# Fitting an antibody to a cyanobacterial DUF4160 protein

A phenylalanine sits on a helix of our target, a DUF4160 domain-containing protein from Cyanophyceae, with lysines and glutamates close by. An antibody Fv approaches this mix of oily and charged surface using both its heavy and light chains. All structures and binding outcomes here are computed predictions, not lab measurements.

The target sequence: MPTVFNDNGFRGMVYPNDHDPVHVHAYKRGSQAKINAKTLELIAVMGEYSKKDLKKAKQLTAKYQAVIFEKWEELYG

The starting antibody: VH: QVQLVQSGSELKKPGASVKVSCKASEYLETIPRMNWVKQAPGQGFEWMGWIPVKDGEATYAQGFTGRFVFSLDTSVSTAYLQISSLKAEDTATYYCANVKYGAFLYWGQGTTVTVSS VL: DVVMTQTPPSLPVNPGEPASISCRSSQSLLLDDDTNYLHWYLQKPGQSPQLLIYKASNRASGVPDRFSGSGSGTDFTLKISWVEAEDVGVYFCSQSLHTPPTFGGGTKLEIK

In silico complex, binder last:
Amino acid sequence: MPTVFNDNGFRGMVYPNDHDPVHVHAYKRGSQAKINAKTLELIAVMGEYSKKDLKKAKQLTAKYQAVIFEKWEELYG
Amino acid sequence: QVQLVQSGSELKKPGASVKVSCKASEYLETIPRMNWVKQAPGQGFEWMGWIPVKDGEATYAQGFTGRFVFSLDTSVSTAYLQISSLKAEDTATYYCANVKYGAFLYWGQGTTVTVSS
Amino acid sequence: DVVMTQTPPSLPVNPGEPASISCRSSQSLLLDDDTNYLHWYLQKPGQSPQLLIYKASNRASGVPDRFSGSGSGTDFTLKISWVEAEDVGVYFCSQSLHTPPTFGGGTKLEIK
Repeated sequence: MPTVFNDNGFRGMVYPNDHDPVHVHAYKRGSQAKINAKTLELIAVMGEYSKKDLKKAKQLTAKYQAVIFEKWEELYG
Repeated sequence: QVQLVQSGSELKKPGASVKVSCKASEYLETIPRMNWVKQAPGQGFEWMGWIPVKDGEATYAQGFTGRFVFSLDTSVSTAYLQISSLKAEDTATYYCANVKYGAFLYWGQGTTVTVSS
Repeated sequence: DVVMTQTPPSLPVNPGEPASISCRSSQSLLLDDDTNYLHWYLQKPGQSPQLLIYKASNRASGVPDRFSGSGSGTDFTLKISWVEAEDVGVYFCSQSLHTPPTFGGGTKLEIK
């Protein structure tokens, strides 16, 4: 599975067979946030994700936006 | 192999508008995103943003969120850069480009826009 | 934004001599899949840029093997094992890990 970032204790991943919109899964300590890569809006949380961690995950999603889109396009054409 | 052919260079006065075209040798639908890159005279390159072909909703780099508009016409396999209210600082060569291998692999030949009073 | 610092800004070289260009980034360009998102371009006089090296060390199609890239993290080098007259132009490094992608200031290679 393509990793798109590993930064500040967060691992960002793009999964095969996901659907629009383009999004990233940001993992920290067994929890994950699913974040829209274009709008940076939260789509879903699994587990516990503090407000502070969510803010950082959105910042990282913005920071790595180009790589996220590149990896998504490699998976989906 | 993608070939990108841009419209010809232009001389403009401040306050005018310009629309640069970038025609792709393949259908635009096979290109995920078109990027635009600015090179001021004697300077390096500055990424301006991209426009995804699927939804046509451009992303602009900071500094290019005002007077700059990316658009597409898939019927003629062409992407466009429009610059309104031209300023002297807009004098530059503008490139369309496609990413492969994480890098800009395919570049248009460039369109030089000169803004002078 | 990630700052890309190239040295030297100008590089006069005799034909047949080696050349070396340094690129340093303000943040690491290494992803944990061991890929460095650092690229090298050559802009020959009057032309658009052409990709030479992608992801630190991979030569683009058609690029002679006298060009090589090395480095990791924040420090990268482009080497030309022997310079030919056709190598004249401005060399740029660029990073694509962090948004926005950014470019170095360029190194002008000239024949002495």

Numbering runs sequentially along each chain, not by an antibody scheme. Antibody residues are marked heavy or light, and unmarked residues belong to the target. Each design is made from the best one so far, the parent, and its changes carry forward only if it improves on that parent.

Design 1. Heavy R33F and light D32N/Y37F alter polar contacts: heavy R33 pairs with E73 and rests on F69, light D32 meets T3 and hydrogen-bonds to N6, and light Y37 hydrogen-bonds to K71. For this combination, predicted binding is far lower. The model cannot place the antibody reliably. Lost polar pairing is a plausible cause, though no single change can be blamed.

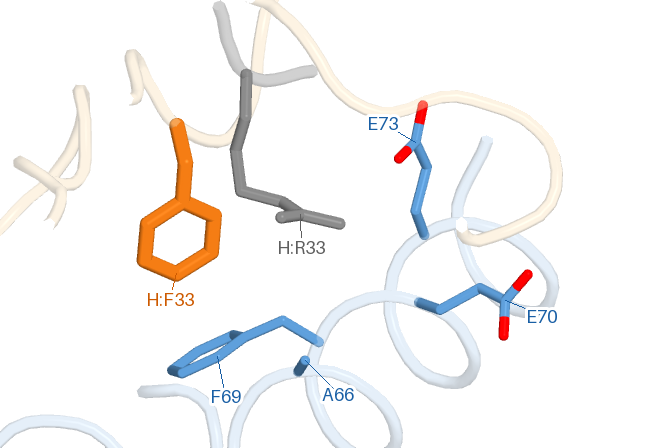
Heavy R33F near A66, F69, E70 and E73, with the old side chain gray, the new one orange and target residues blue. Here and below, any dashes link polar atoms that lie close in one sampled model; some don't hold up in repeat predictions, and the text doesn't count them.

Design 2. Light L31S replaces a CDR-L1 leucine that lies against V4 on a target strand. Applied to the parent, it is predicted to disfavor binding. No dependable pose emerges, but a small, polar serine probably covers the valine poorly.

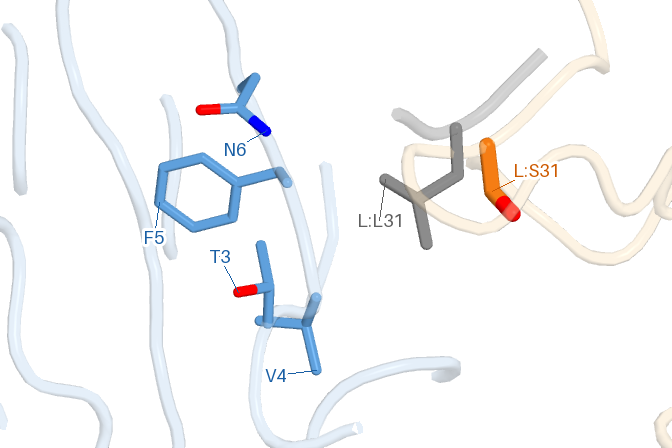
Light L31S beside T3, V4, F5 and N6.

Design 3. Heavy G102L changes a CDR-H3 glycine whose backbone hydrogen-bonds to E70, while light D32Y changes the partner of T3 and N6. If both are introduced, binding is expected to weaken. The resulting geometry is uncertain, and either bulkier side chain could be crowding the interface.

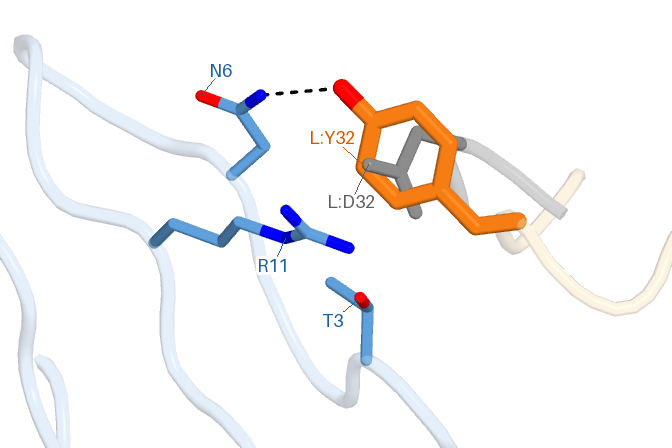
Light D32Y with T3, N6 and R11.

Design 4. Heavy G102E alone puts a glutamate at that backbone contact with E70. In this model, it appears to leave the antibody worse at binding. The new side chain lies against E70 and near E74, so repulsion between acids likely adds to any cost of losing glycine.

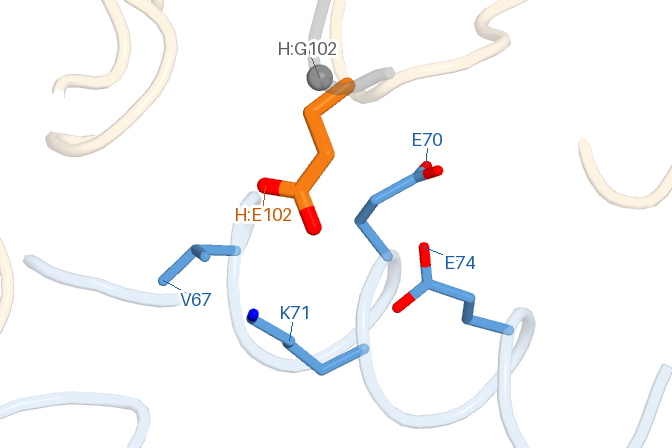
Heavy G102E among V67, E70, K71 and E74.

Design 5. Light D32G/D33K/T35I reworks CDR-L1, where light D32 meets T3 and N6, light D33 forms a salt bridge with K71, and light T35 has no consistent partner. Our model estimates that binding is greatly diminished. With no trustworthy pose, contacts cannot explain why, though the loop's charge and shape may both matter.

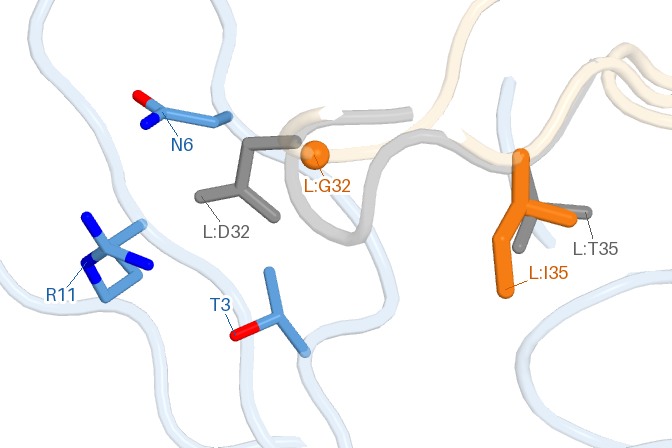
Light D32G/T35I overlaid on the parent's pose, near T3, N6 and R11.

Design 6. Heavy P52F replaces a CDR-H2 proline that grazes K38. Light T99L replaces a CDR-L3 threonine that rests on Q65 and hydrogen-bonds to the backbone of K63, Q65 and A66. For this pair, predicted binding is much higher, making it the new parent. Heavy F52 now presses against K38 and F69. Light L99 keeps the Q65 contact and a main-chain bond to K63 but lacks the hydroxyl's bonds, while heavy E57 lets go of K38 and heavy R33 of F69. The new aromatic packing may outweigh these losses, although neither change is tested alone.

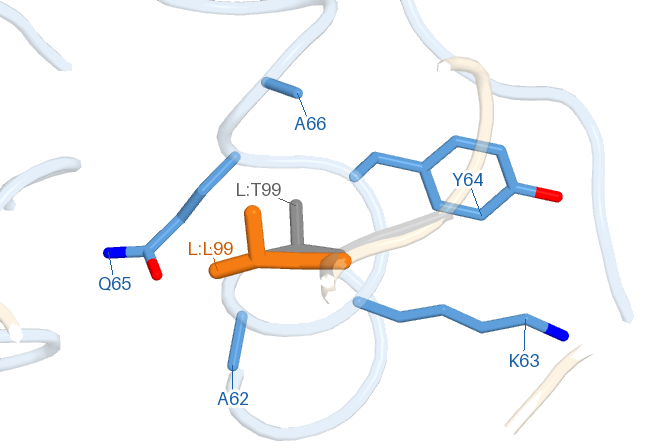
Light T99L alongside A62, K63, Y64, Q65 and A66.

Design 7. Heavy Y101E changes a tyrosine that skims E70, and light L97A trims a leucine seated on Y64 and V67. Applied to the parent, they strongly disfavor modelled binding. The antibody's placement becomes unclear. An acid near E70 and lost hydrophobic cover are both reasonable suspects.

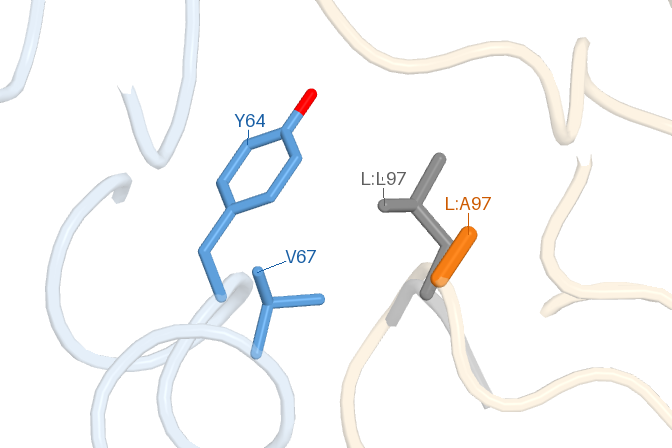
Light L97A overlaid on the parent's pose, with Y64 and V67.

Design 8. Light L97Y/H98F/L99T changes consecutive CDR-L3 residues: the first touches Y64 and V67, the second K63 and Y64, and the third K63 and Q65. If these are introduced, binding is expected to improve, so this becomes the parent. Light Y97 keeps its packing and adds a hydrogen bond to the V4 backbone, light F98 lies on K63 and Y64, and the restored light T99 regains its bonds. Together these probably more than repay the contacts lost between light D32 and N6 and between light K55 and E70.

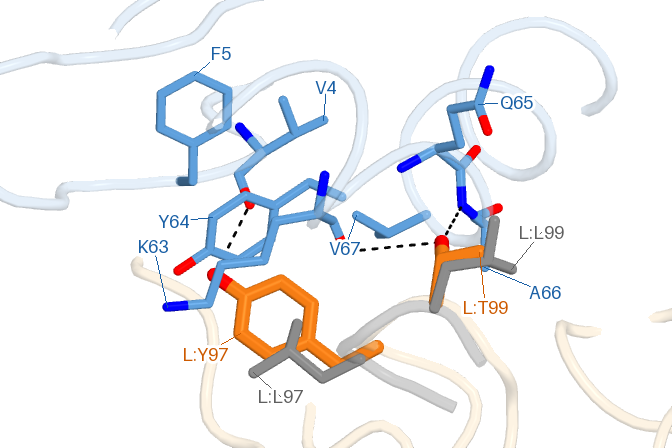
Light L97Y/L99T with V4, F5 and the stretch from K63 to V67.

Design 9. Heavy P32V replaces a CDR-H1 proline resting on E73, and light S96A a serine at the fringe of A66 and V67. In this model, the pair appears to make a poorer binder. The contacts stay the same and do not explain the drop.

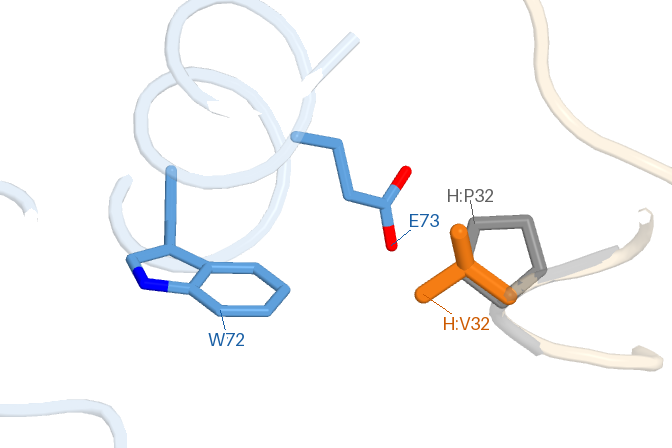
Heavy P32V next to W72 and E73.

Design 10. Light Y97I/F98M removes the rings covering K63, Y64 and V67, along with the hydroxyl that reaches V4. Our model estimates sharply diminished binding. Both replacements still touch the same helix residues, and light L31 gains contact with V4, but the bond to V4 is gone and light T99 loses part of its hold on K63 and Q65. The rings may help seat the whole loop.

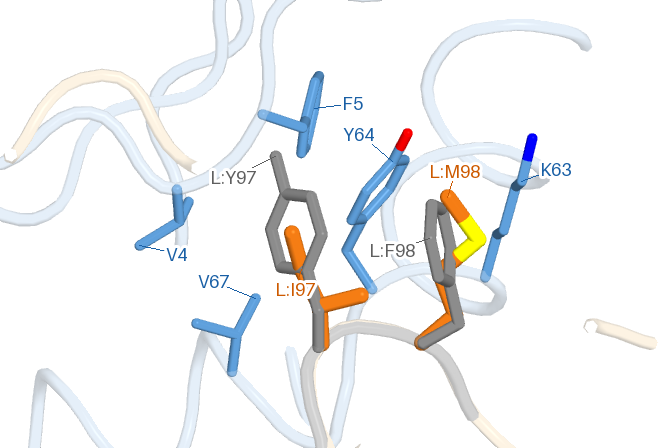
Light Y97I/F98M facing V4, F5, K63, Y64 and V67.

Design 11. Light P101L changes a CDR-L3 proline with no lasting target contact. For this change, predicted binding is higher, and it joins the parent. The leucine only brushes A66, but light Q27 now hydrogen-bonds to K63 and light L31 settles on V4, while light T99 loses a bond to the K63 backbone. The benefit seems indirect, perhaps because removing proline lets the loops adjust.

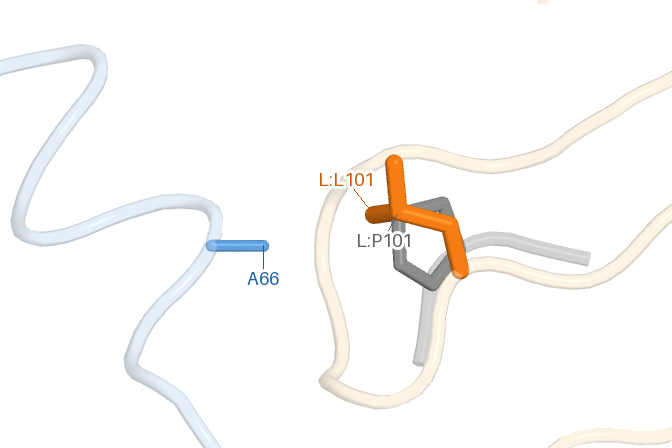
Light P101L near A66.

Design 12. Heavy W50F shrinks a CDR-H2 tryptophan spanning Q65, A66 and F69, and light F98Q replaces the ring on K63 and Y64. Applied to the parent, they are predicted to disfavor binding heavily. Heavy F50 reaches only F69. Light Q98 keeps its neighbors, but hydrogen bonds from light Q27 to K63 and light T99 to Q65 disappear. Thinner coverage of the helix is a likely cause.

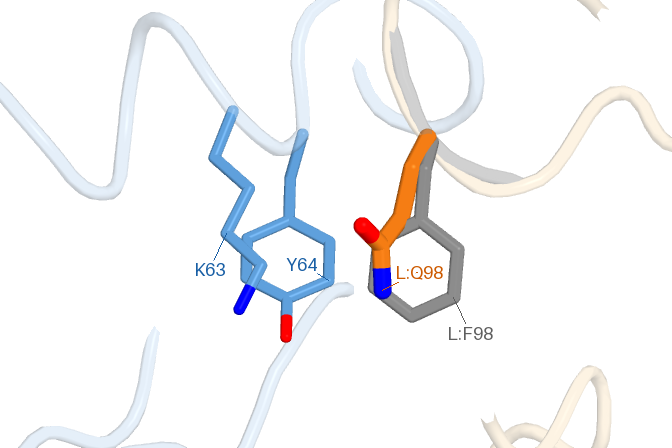
Light F98Q beside K63 and Y64.

Design 13. Heavy R33L replaces the arginine paired with E73, and light Y97L the tyrosine contacting V4, Y64 and V67. If both are introduced, binding is expected to weaken greatly. Heavy L33 finds F69 and light L97 stays on Y64 and V67, but the E73 salt bridge and V4 hydrogen bond vanish, as do bonds to K63 and Q65. New salt bridges from light D32 to R11 and light K55 to E70 apparently cannot compensate.

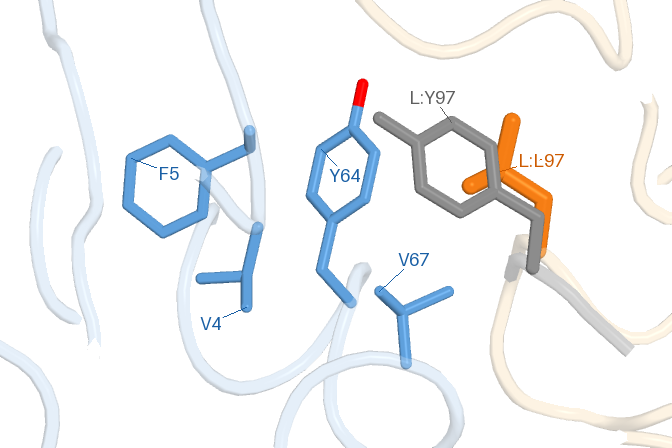
Light Y97L with V4, F5, Y64 and V67.

Design 14. Heavy W50Q/G102R changes the tryptophan over Q65, A66 and F69 and the glycine bonded to E70. In this model, the antibody appears far worse at binding. Heavy Q50 retains only F69, and heavy R102 hardly meets E70, losing the backbone bond. Either loss could be responsible, despite some new contacts with F69 and E70 elsewhere.

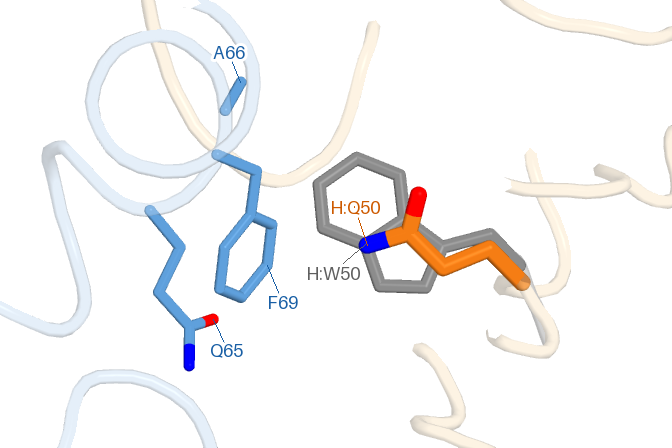
Heavy W50Q facing Q65, A66 and F69.

Design 15. Light D32E lengthens an aspartate that by now only grazes T3. Our model estimates essentially unchanged binding, so the parent stays. The glutamate lies against T3, hydrogen-bonds to N6 and pairs with R11. These extra contacts may only just cover the cost of shedding water and ordering a longer side chain.

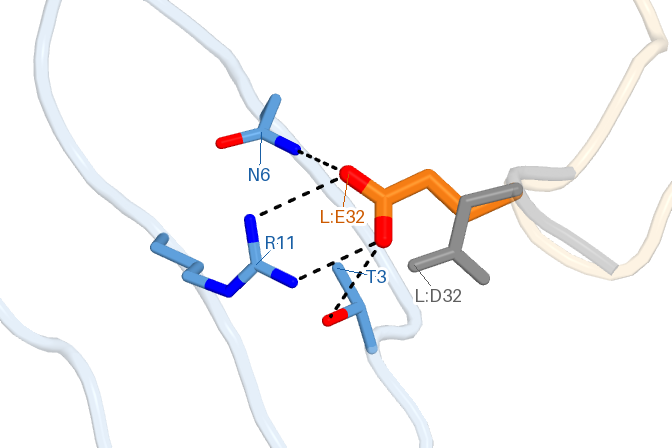
Light D32E among T3, N6 and R11.

Design 16. Light D33K/Y97L reverses the charge paired with K71 and replaces the tyrosine on V4, Y64 and V67. For this pair, predicted binding is about steady, and neither change is kept. Light K33 has no stable partner, light L97 touches Y64 and V67 without bonding to V4, and heavy R33 regains F69. The K71 and V4 bonds therefore look dispensable here, which suggests that heavy R33L was the costlier change in design 13.

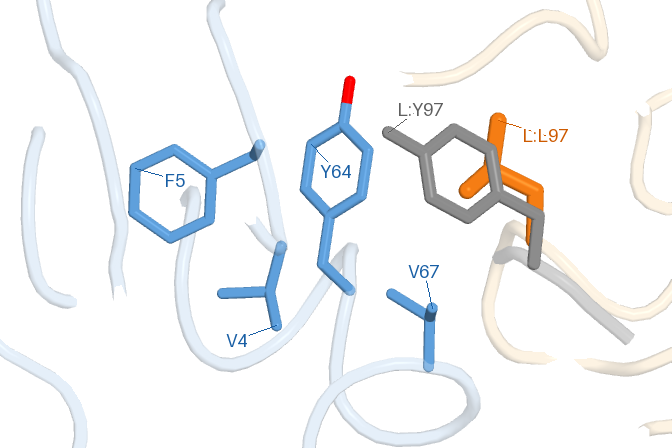
Light Y97L shown against V4, F5, Y64 and V67.

The best overall is design 11, which carries heavy P52F and light L97Y/H98F/P101L. Its interface is modelled with confidence, and it is predicted to bind far better than the start.

Its sequence: VH: QVQLVQSGSELKKPGASVKVSCKASEYLETIPRMNWVKQAPGQGFEWMGWIFVKDGEATYAQGFTGRFVFSLDTSVSTAYLQISSLKAEDTATYYCANVKYGAFLYWGQGTTVTVSS VL: DVVMTQTPPSLPVNPGEPASISCRSSQSLLLDDDTNYLHWYLQKPGQSPQLLIYKASNRASGVPDRFSGSGSGTDFTLKISWVEAEDVGVYFCSQSYFTPLTFGGGTKLEIK

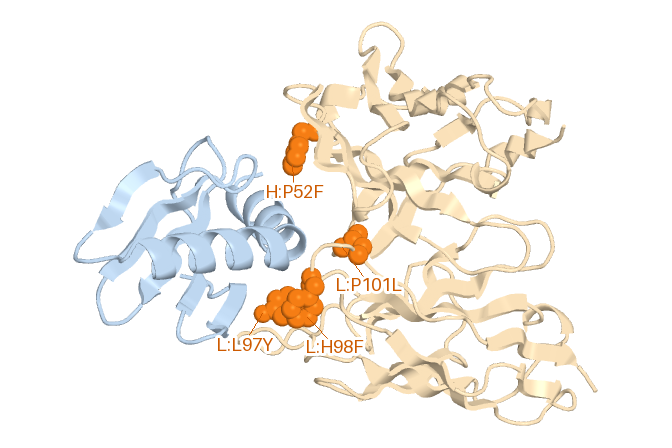
The whole final complex, with the target pale blue, the antibody pale orange and side chains that differ from the start as orange spheres.

The predictions favor broad aromatic cover along the target's helix: heavy W50 and F52 around F69, and light Y97 and F98 around Y64, although leucine also seems workable at light 97. Most of this evidence comes from combined changes, so individual credit is tentative. Single changes support leucine over serine at light 31, against V4, and leucine over proline at light 101.

Around that core, the favored design keeps heavy R33 paired with E73, light T99 bonded to the helix backbone, and glycine at heavy 102 beside E70. The predictions argue against shrinking heavy W50, removing the ring at light 98, or placing an acid near E70 and E74, and they show little reward for extra polar contacts around N6 and R11.